# A helical minibinder on the loops of a peptidase domain

The surface covered by the binder was a stretch of loops, where a pair of small alanines lay beside tyrosine and histidine rings and a polar edge of lysine and asparagine. It belonged to a Bacteroidota protein, the Xaa-Pro dipeptidyl-peptidase C-terminal domain-containing protein. All structures and binding outcomes described here were computed by a prediction model, and none was measured.

Target sequence: MALFKITVKNPMFRNGIRLEKGMSVQVVMISAAHYPLHYKNGEAIVDAFQRIWAVDLRKANAVNSAILEVVEIK

Starting minibinder, 79 residues: SVAEDMRELDRIEDALEEAAILLNGRDFAGVARQIRIVERMLRRFRRRSTSRSAEVRNRLRSKEDYTRYLGRLLERLSQ

Predicted starting complex, target first:
Amino acid sequence: MALFKITVKNPMFRNGIRLEKGMSVQVVMISAAHYPLHYKNGEAIVDAFQRIWAVDLRKANAVNSAILEVVEIK
Amino acid sequence: SVAEDMRELDRIEDALEEAAILLNGRDFAGVARQIRIVERMLRRFRRRSTSRSAEVRNRLRSKEDYTRYLGRLLERLSQ
């Protein structure tokens, strides 16, 4: 298993969704090969942000490396 | 069309998942071959797509980034 921390690195406001710099979640993936930003179009990240922050990242079009930083926690 | 582009991006994603499975199984030669297949699919997609859709462009960038990520992971793990 591999643990990742996903953090908003660039704040934004889009379609009624506000993301602030520093908002973060952690997700567990099967392995480092299942990179969370890209595997299933970021499903694990989207679900975690909805659960923790009550924000819809897809509605904000924020599931990308310009908005999110992904770091593996070893 | 956007719909056709999304279906092709789905096929590219499936091909990348195959590469990830091969990497998890430590079939490094298989991963290298699969990455070459994906790179060919990406080049074909770029030549054929004229989409101005932000969603299509963002997904394409995501698949290109994932392909590069798996390549770097392959090199790191196969040393």

Binder helices 1 and 3 faced the target, mainly along its segment from S31 to N41. Each mutant was made from the best design so far, called the parent, and ranked against it.

## Helix 3 and the target's alanines

The first mutant was Y66S+L70I. Binder Y66 had hydrogen-bonded to the backbone of target A33 and rested against target Y35 and H38, while binder L70 lay against the same alanine. For this mutant, predicted affinity declined. The binder adopted a different pose, with both new residues against target M1. Loss of the original packing may have let it move, though neither mutation could be blamed alone.

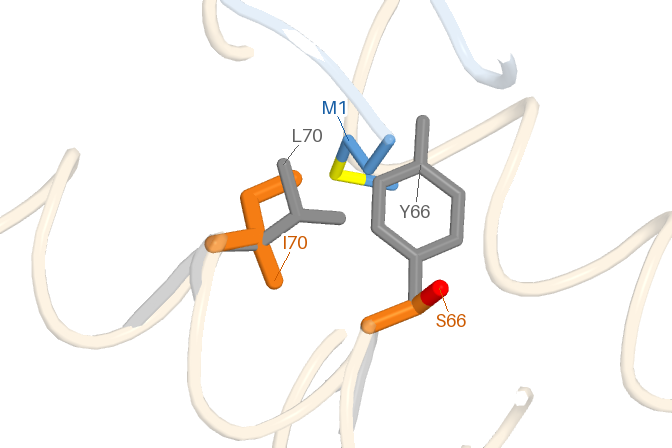
Y66S+L70I near target M1, with the parent laid onto the new pose, old side chains in gray, new ones in orange and target residues in blue. Dashes in these pictures mark polar contacts in a single prediction; the text counts only contacts that most of the models share.

Y66I changed only the tyrosine, which had reached target A33, Y35 and H38. The model indicated a much weaker interface and found no reliable pose. Isoleucine is hydrophobic but has neither a ring nor a hydroxyl, so hydrophobicity alone appeared insufficient here.

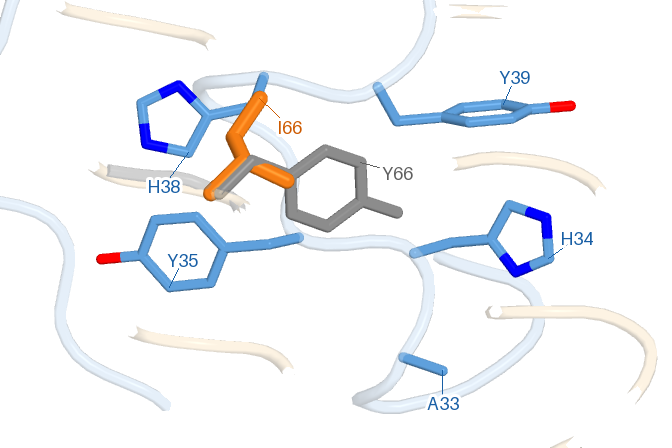
Y66I laid onto the parent's pose, with target A33, H34, Y35, H38 and Y39.

Y69L+L73W lay farther along the helix. Binder Y69 had bonded to the backbone of target A32 and touched Y35, and binder L73 had covered target A32 and A33. With this pair, predicted binding suffered badly, and the binder could not be placed with confidence. A lost hydrogen bond, crowding by tryptophan or both could have been responsible. The starting design remained the parent.

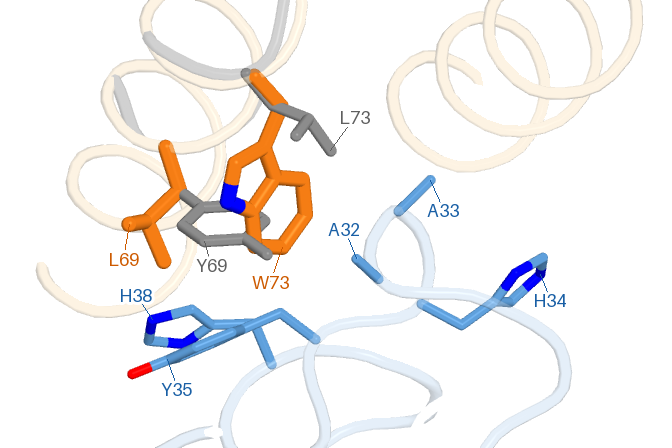
Y69L+L73W laid onto the parent's pose, with target A32, A33, H34, Y35 and H38.

## Helix 2 and the flanks of the site

I35L altered a residue of binder helix 2 that had no lasting contact with the target. The modelled interaction gained strength over the parent, and the mutation was kept. Leucine made no lasting contact either, so the interface did not explain the gain. Its greater preference for helices may have steadied the binder's fold.

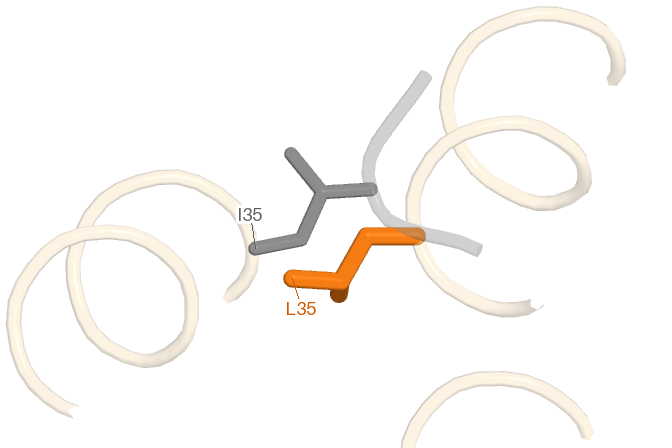
I35L in the binder, with no target residue near enough to be drawn.

In E17D+L77W, the old glutamate had leaned on target Y39 and hydrogen-bonded to it, whereas the leucine had no steady partner. In predicted binding, the mutant was on par with the parent, and it was set aside. Binder D17 met target Y39 and K40 and bonded to the K40 backbone, and binder W77 reached target A33. Binder E13 and K63, however, lost their bonds to the backbone of target K40 and H38, so gains and losses may have cancelled.

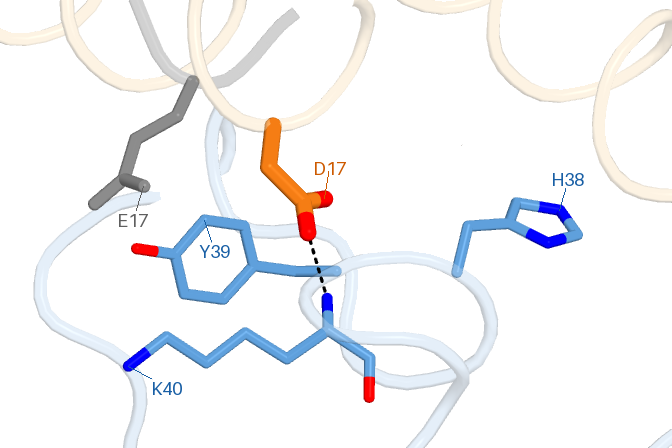
E17D beside target H38, Y39 and K40.

N24V+L77W combined the same tryptophan with replacement of an asparagine that had bonded to target S31. The predicted complex was tighter, and this mutant became the parent. Binder V24 only grazed target S31, A33 and H34, as W77 did target S31, A32 and A33. Elsewhere, binder E17 exchanged its hydrogen bond to target Y39 for a salt bridge with K40. Nonpolar cover around the alanines may have helped, but such light contacts explained little.

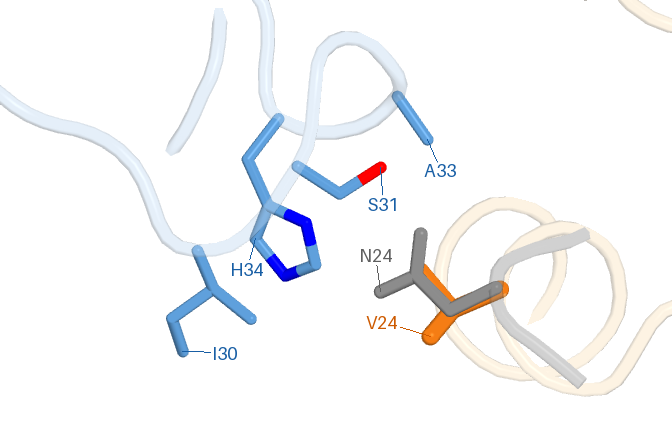
N24V beside target I30, S31, A33 and H34.

## Around target K40 and N41

K63R replaced a binder lysine that had hydrogen-bonded to target N41. Computed affinity held steady, and the parent kept its lysine. Arginine made the same bond, which suggested that either long, positively charged donor could serve.

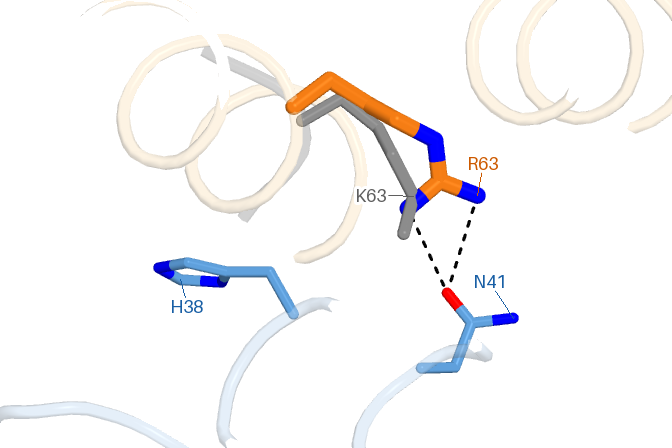
K63R beside target H38 and N41.

In E13N+R59T, the glutamate had lain against target K40 and bonded to its backbone, and the arginine had touched and bonded to target N41. According to the model, the interface weakened. Binder N13 merely brushed target N41, T59 had no steady contact, and binder E17 traded its salt bridge with target K40 for a backbone bond. A poorer hold on this polar edge was a plausible cause, with either mutation a possible source.

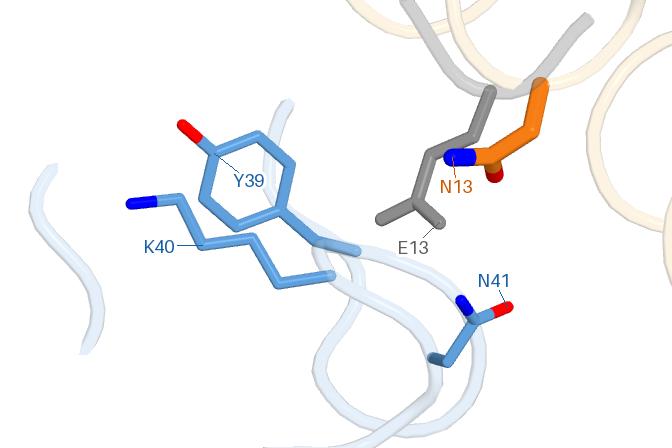
E13N beside target Y39, K40 and N41.

E13S+E17D shortened both glutamates at this edge. Binder E13 had bonded to the backbone of target K40, while E17 had paired with that lysine's charge and touched target Y39. Here predicted binding improved, and both mutations were carried forward. Binder S13 bonded to target N41, and D17 took over the bond to the K40 backbone while resting on target Y39 and K40. Binder A20, V24 and W77 also settled against target Y39, H34 and A33, respectively.

The shorter side chains perhaps let helix 1 sit closer. Since E17D had brought no gain alongside L77W in an earlier parent, its value may have depended on its neighbours.

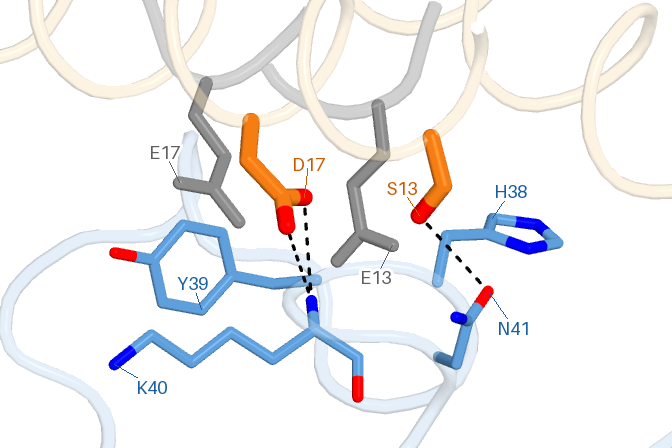
E13S+E17D beside target H38, Y39, K40 and N41.

D10T changed a binder aspartate that had only skimmed target N41. The modelled interaction kept the strength of the parent, and the mutation was not adopted. Threonine had no steady contact, consistent with a position at the margin of the site.

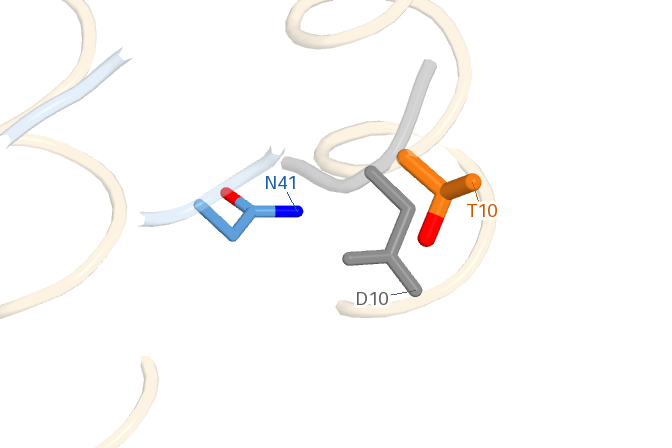
D10T near target N41.

## Beside target H38 and Y39

In S62N+L70I, the serine had hydrogen-bonded to target H38 and the leucine had covered target A33. As a predicted binder, the mutant was far inferior to the parent. Binder N62 lay against target H38 but bonded instead to the backbone of target V63, and I70 scarcely reached the alanine. Binder A20 and Y66 both lost touch with target Y39. The redirected bond or the altered branching at position 70 may have disturbed a close fit.

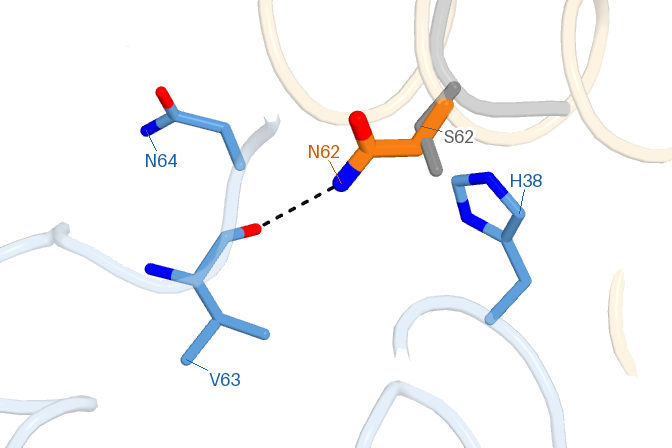
S62N beside target H38, V63 and N64.

D17M+W77L replaced the aspartate that had engaged target Y39 and K40 and the tryptophan that had rested on target A33. The computed complex was looser than the parent's. Binder M17 still touched target Y39 but lacked the backbone bond, L77 made no steady contact, and binder S13 lost its bond to target N41. Losses at either end of the site could have contributed.

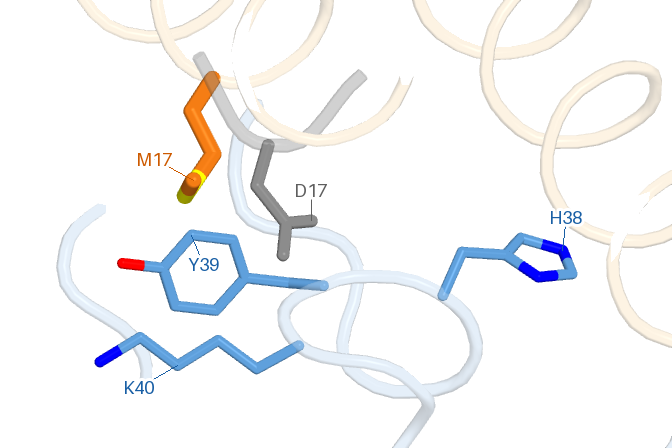
D17M beside target H38, Y39 and K40.

D17W+S62Y put large rings in place of small residues that had bonded to the target's K40 backbone and to its H38. Predicted affinity fell steeply. Binder W17 spread over target Y39, K40 and N41, while Y62 touched target H38 and N64 and bonded to the backbone of target S65. The original hydrogen bonds were gone, as was the packing of binder A20 and V24 on target Y39 and H34. The added bulk may have propped the helices away from the loops.

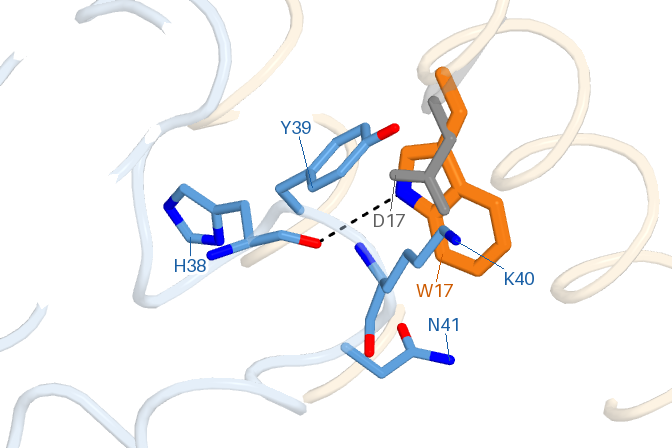
D17W beside target H38, Y39, K40 and N41.

## Target A33 and the neighbouring rings

In V24N+Y66F, the valine had touched target H34, and the tyrosine had bonded to the backbone of target A33 amid Y35, H38 and Y39. The model reported a greatly weakened interface. Binder N24 regained its bond to target S31 and F66 still met target Y35 and H38, but the pose shifted and binder S13 and D17 lost their hydrogen bonds. The missing hydroxyl was a suspect, although this pair did not isolate it.

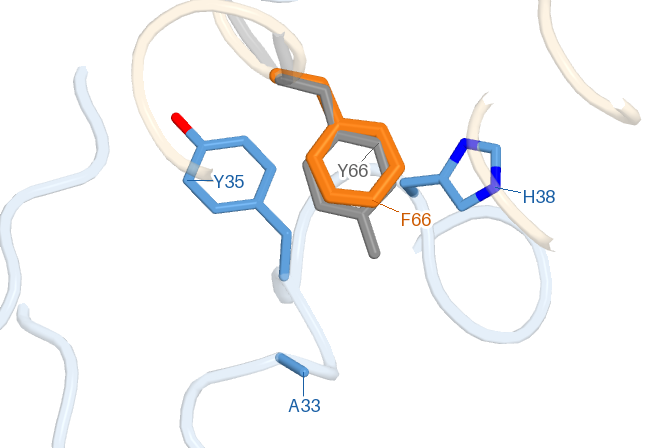
Y66F with target A33, Y35 and H38, the parent laid onto the new pose.

S62N+Y66F altered the residues that had bonded to target H38 and to the target's A33 backbone. Binding suffered severely in the prediction. In a shifted pose, binder N62 bonded to the backbone of target V63 and S65, F66 stayed against target Y35 and H38, and binder D17 turned to target H38. The new bonds apparently could not make up for the original arrangement.

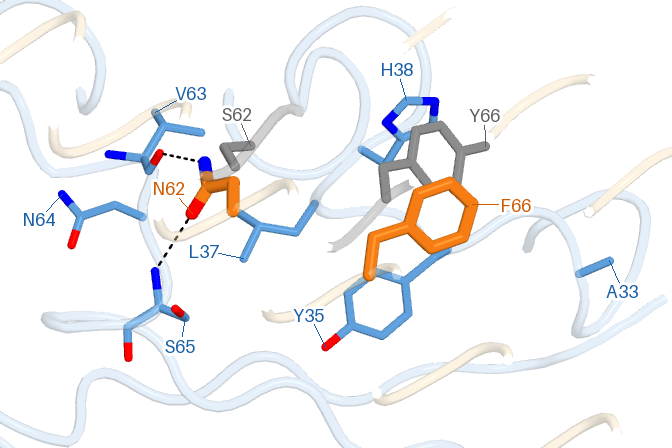
S62N+Y66F among target A33, Y35, L37, H38, V63, N64 and S65.

L70F enlarged the binder leucine that had sat on target A33. The modelled interaction lost much of the parent's strength, and no dependable pose emerged. An alanine lets a helix approach closely, which probably left too little room for a rigid ring.

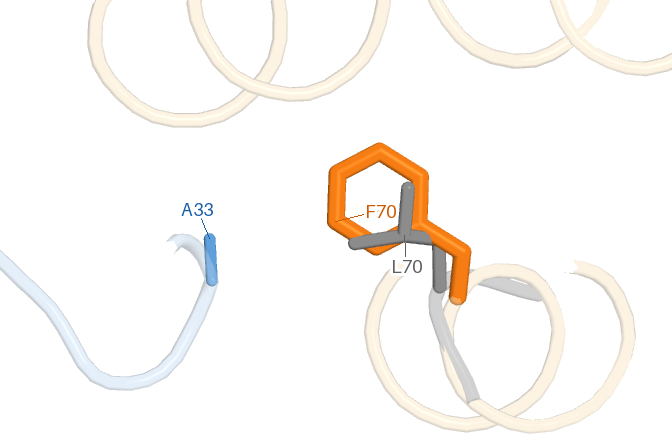
L70F laid onto the parent's pose, with target A33.

L60F+Y66G changed a leucine with no steady target contact and the tyrosine that had engaged target A33, Y35, H38 and Y39. The mutant was predicted to bind far less well than the parent. Binder F60 found no steady partner, G66 hardly met target Y35 and H38, and binder S62 lost its bond to that histidine. Removal of the tyrosine side chain was the likelier cause, though an effect of F60 on the fold could not be excluded.

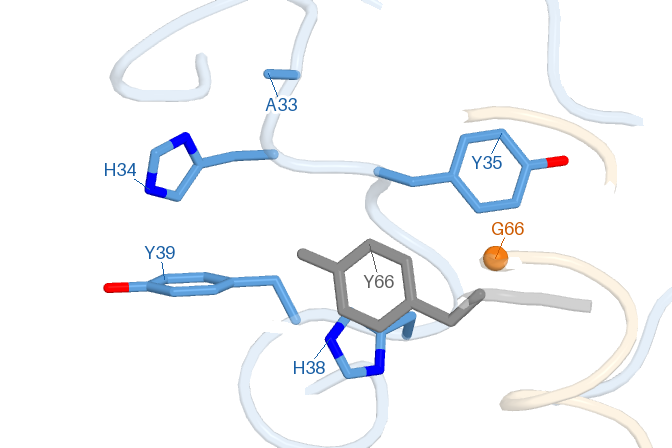
Y66G beside target A33, H34, Y35, H38 and Y39.

Y66F alone removed just the hydroxyl that had bonded to the backbone of target A33. The predicted complex was far looser. The ring still lay against target Y35 and H38, yet the pose shifted, and binder S13 and D17 lost their bonds to target N41 and K40. This mutant isolated the hydroxyl and suggested that its bond held the whole binder in register. Its loss could also have accounted for both earlier pairs containing Y66F.

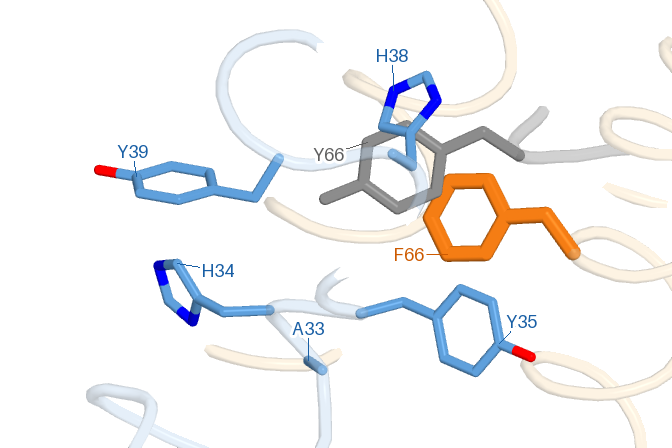
Y66F beside target A33, H34, Y35, H38 and Y39.

V24N+Y66D replaced the valine on target H34 and the tyrosine bonded to target A33. Computed affinity declined sharply. The binder took up another pose, with N24 against target V27 and A44 and bonded to the V28 backbone, and D66 bonded to the backbone of target M1. A short, charged aspartate presumably could supply neither the reach nor the donor group of tyrosine.

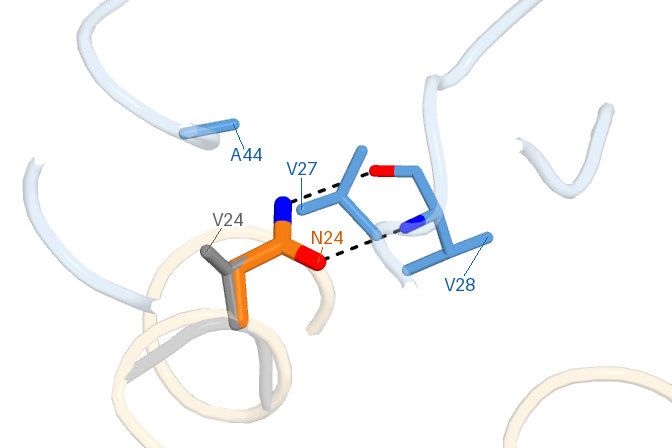
V24N with target V27, V28 and A44, the parent laid onto the new pose.

## The interface as a whole

The best design of the series carried E13S+E17D+N24V+I35L+L77W. It ranked far above the start in predicted binding, and its interface was modelled with confidence.

Final sequence: SVAEDMRELDRISDALDEAAILLVGRDFAGVARQLRIVERMLRRFRRRSTSRSAEVRNRLRSKEDYTRYLGRLLERWSQ

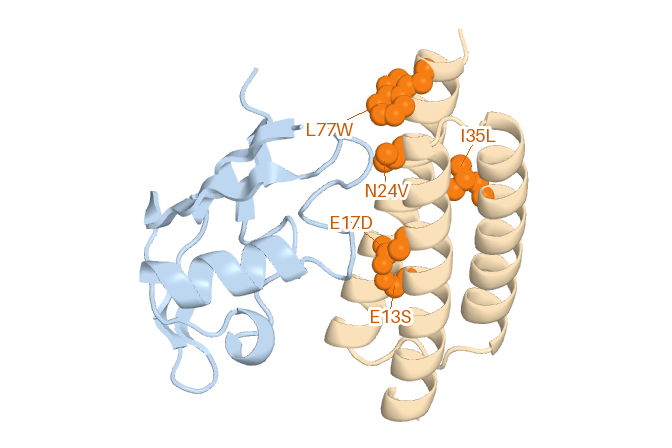
The final complex, with the target in pale blue, the binder in pale orange and the side chains that differ from the start as orange spheres.

Above all, the predictions favored tyrosine at binder position 66, with its ring among target Y35, H38 and Y39 and its hydroxyl on the A33 backbone. They favored leucine at position 70, within a nonpolar cover over target A33 that included binder L23, L73 and W77. Binder Y69 on the target's A32 backbone, a small S62 bonded to target H38, and V24 against target H34 also belonged to the preferred design, although these, like positions 73 and 77, were varied only in pairs.

At the edge formed by target K40 and N41, the model preferred the short polar pair S13 and D17 and accepted lysine or arginine at binder position 63. Away from the target, it preferred leucine to isoleucine at position 35. It disfavored phenylalanine at 70, large rings at 17 and 62 together, and every tested replacement of Y66, even the one that removed only its hydroxyl.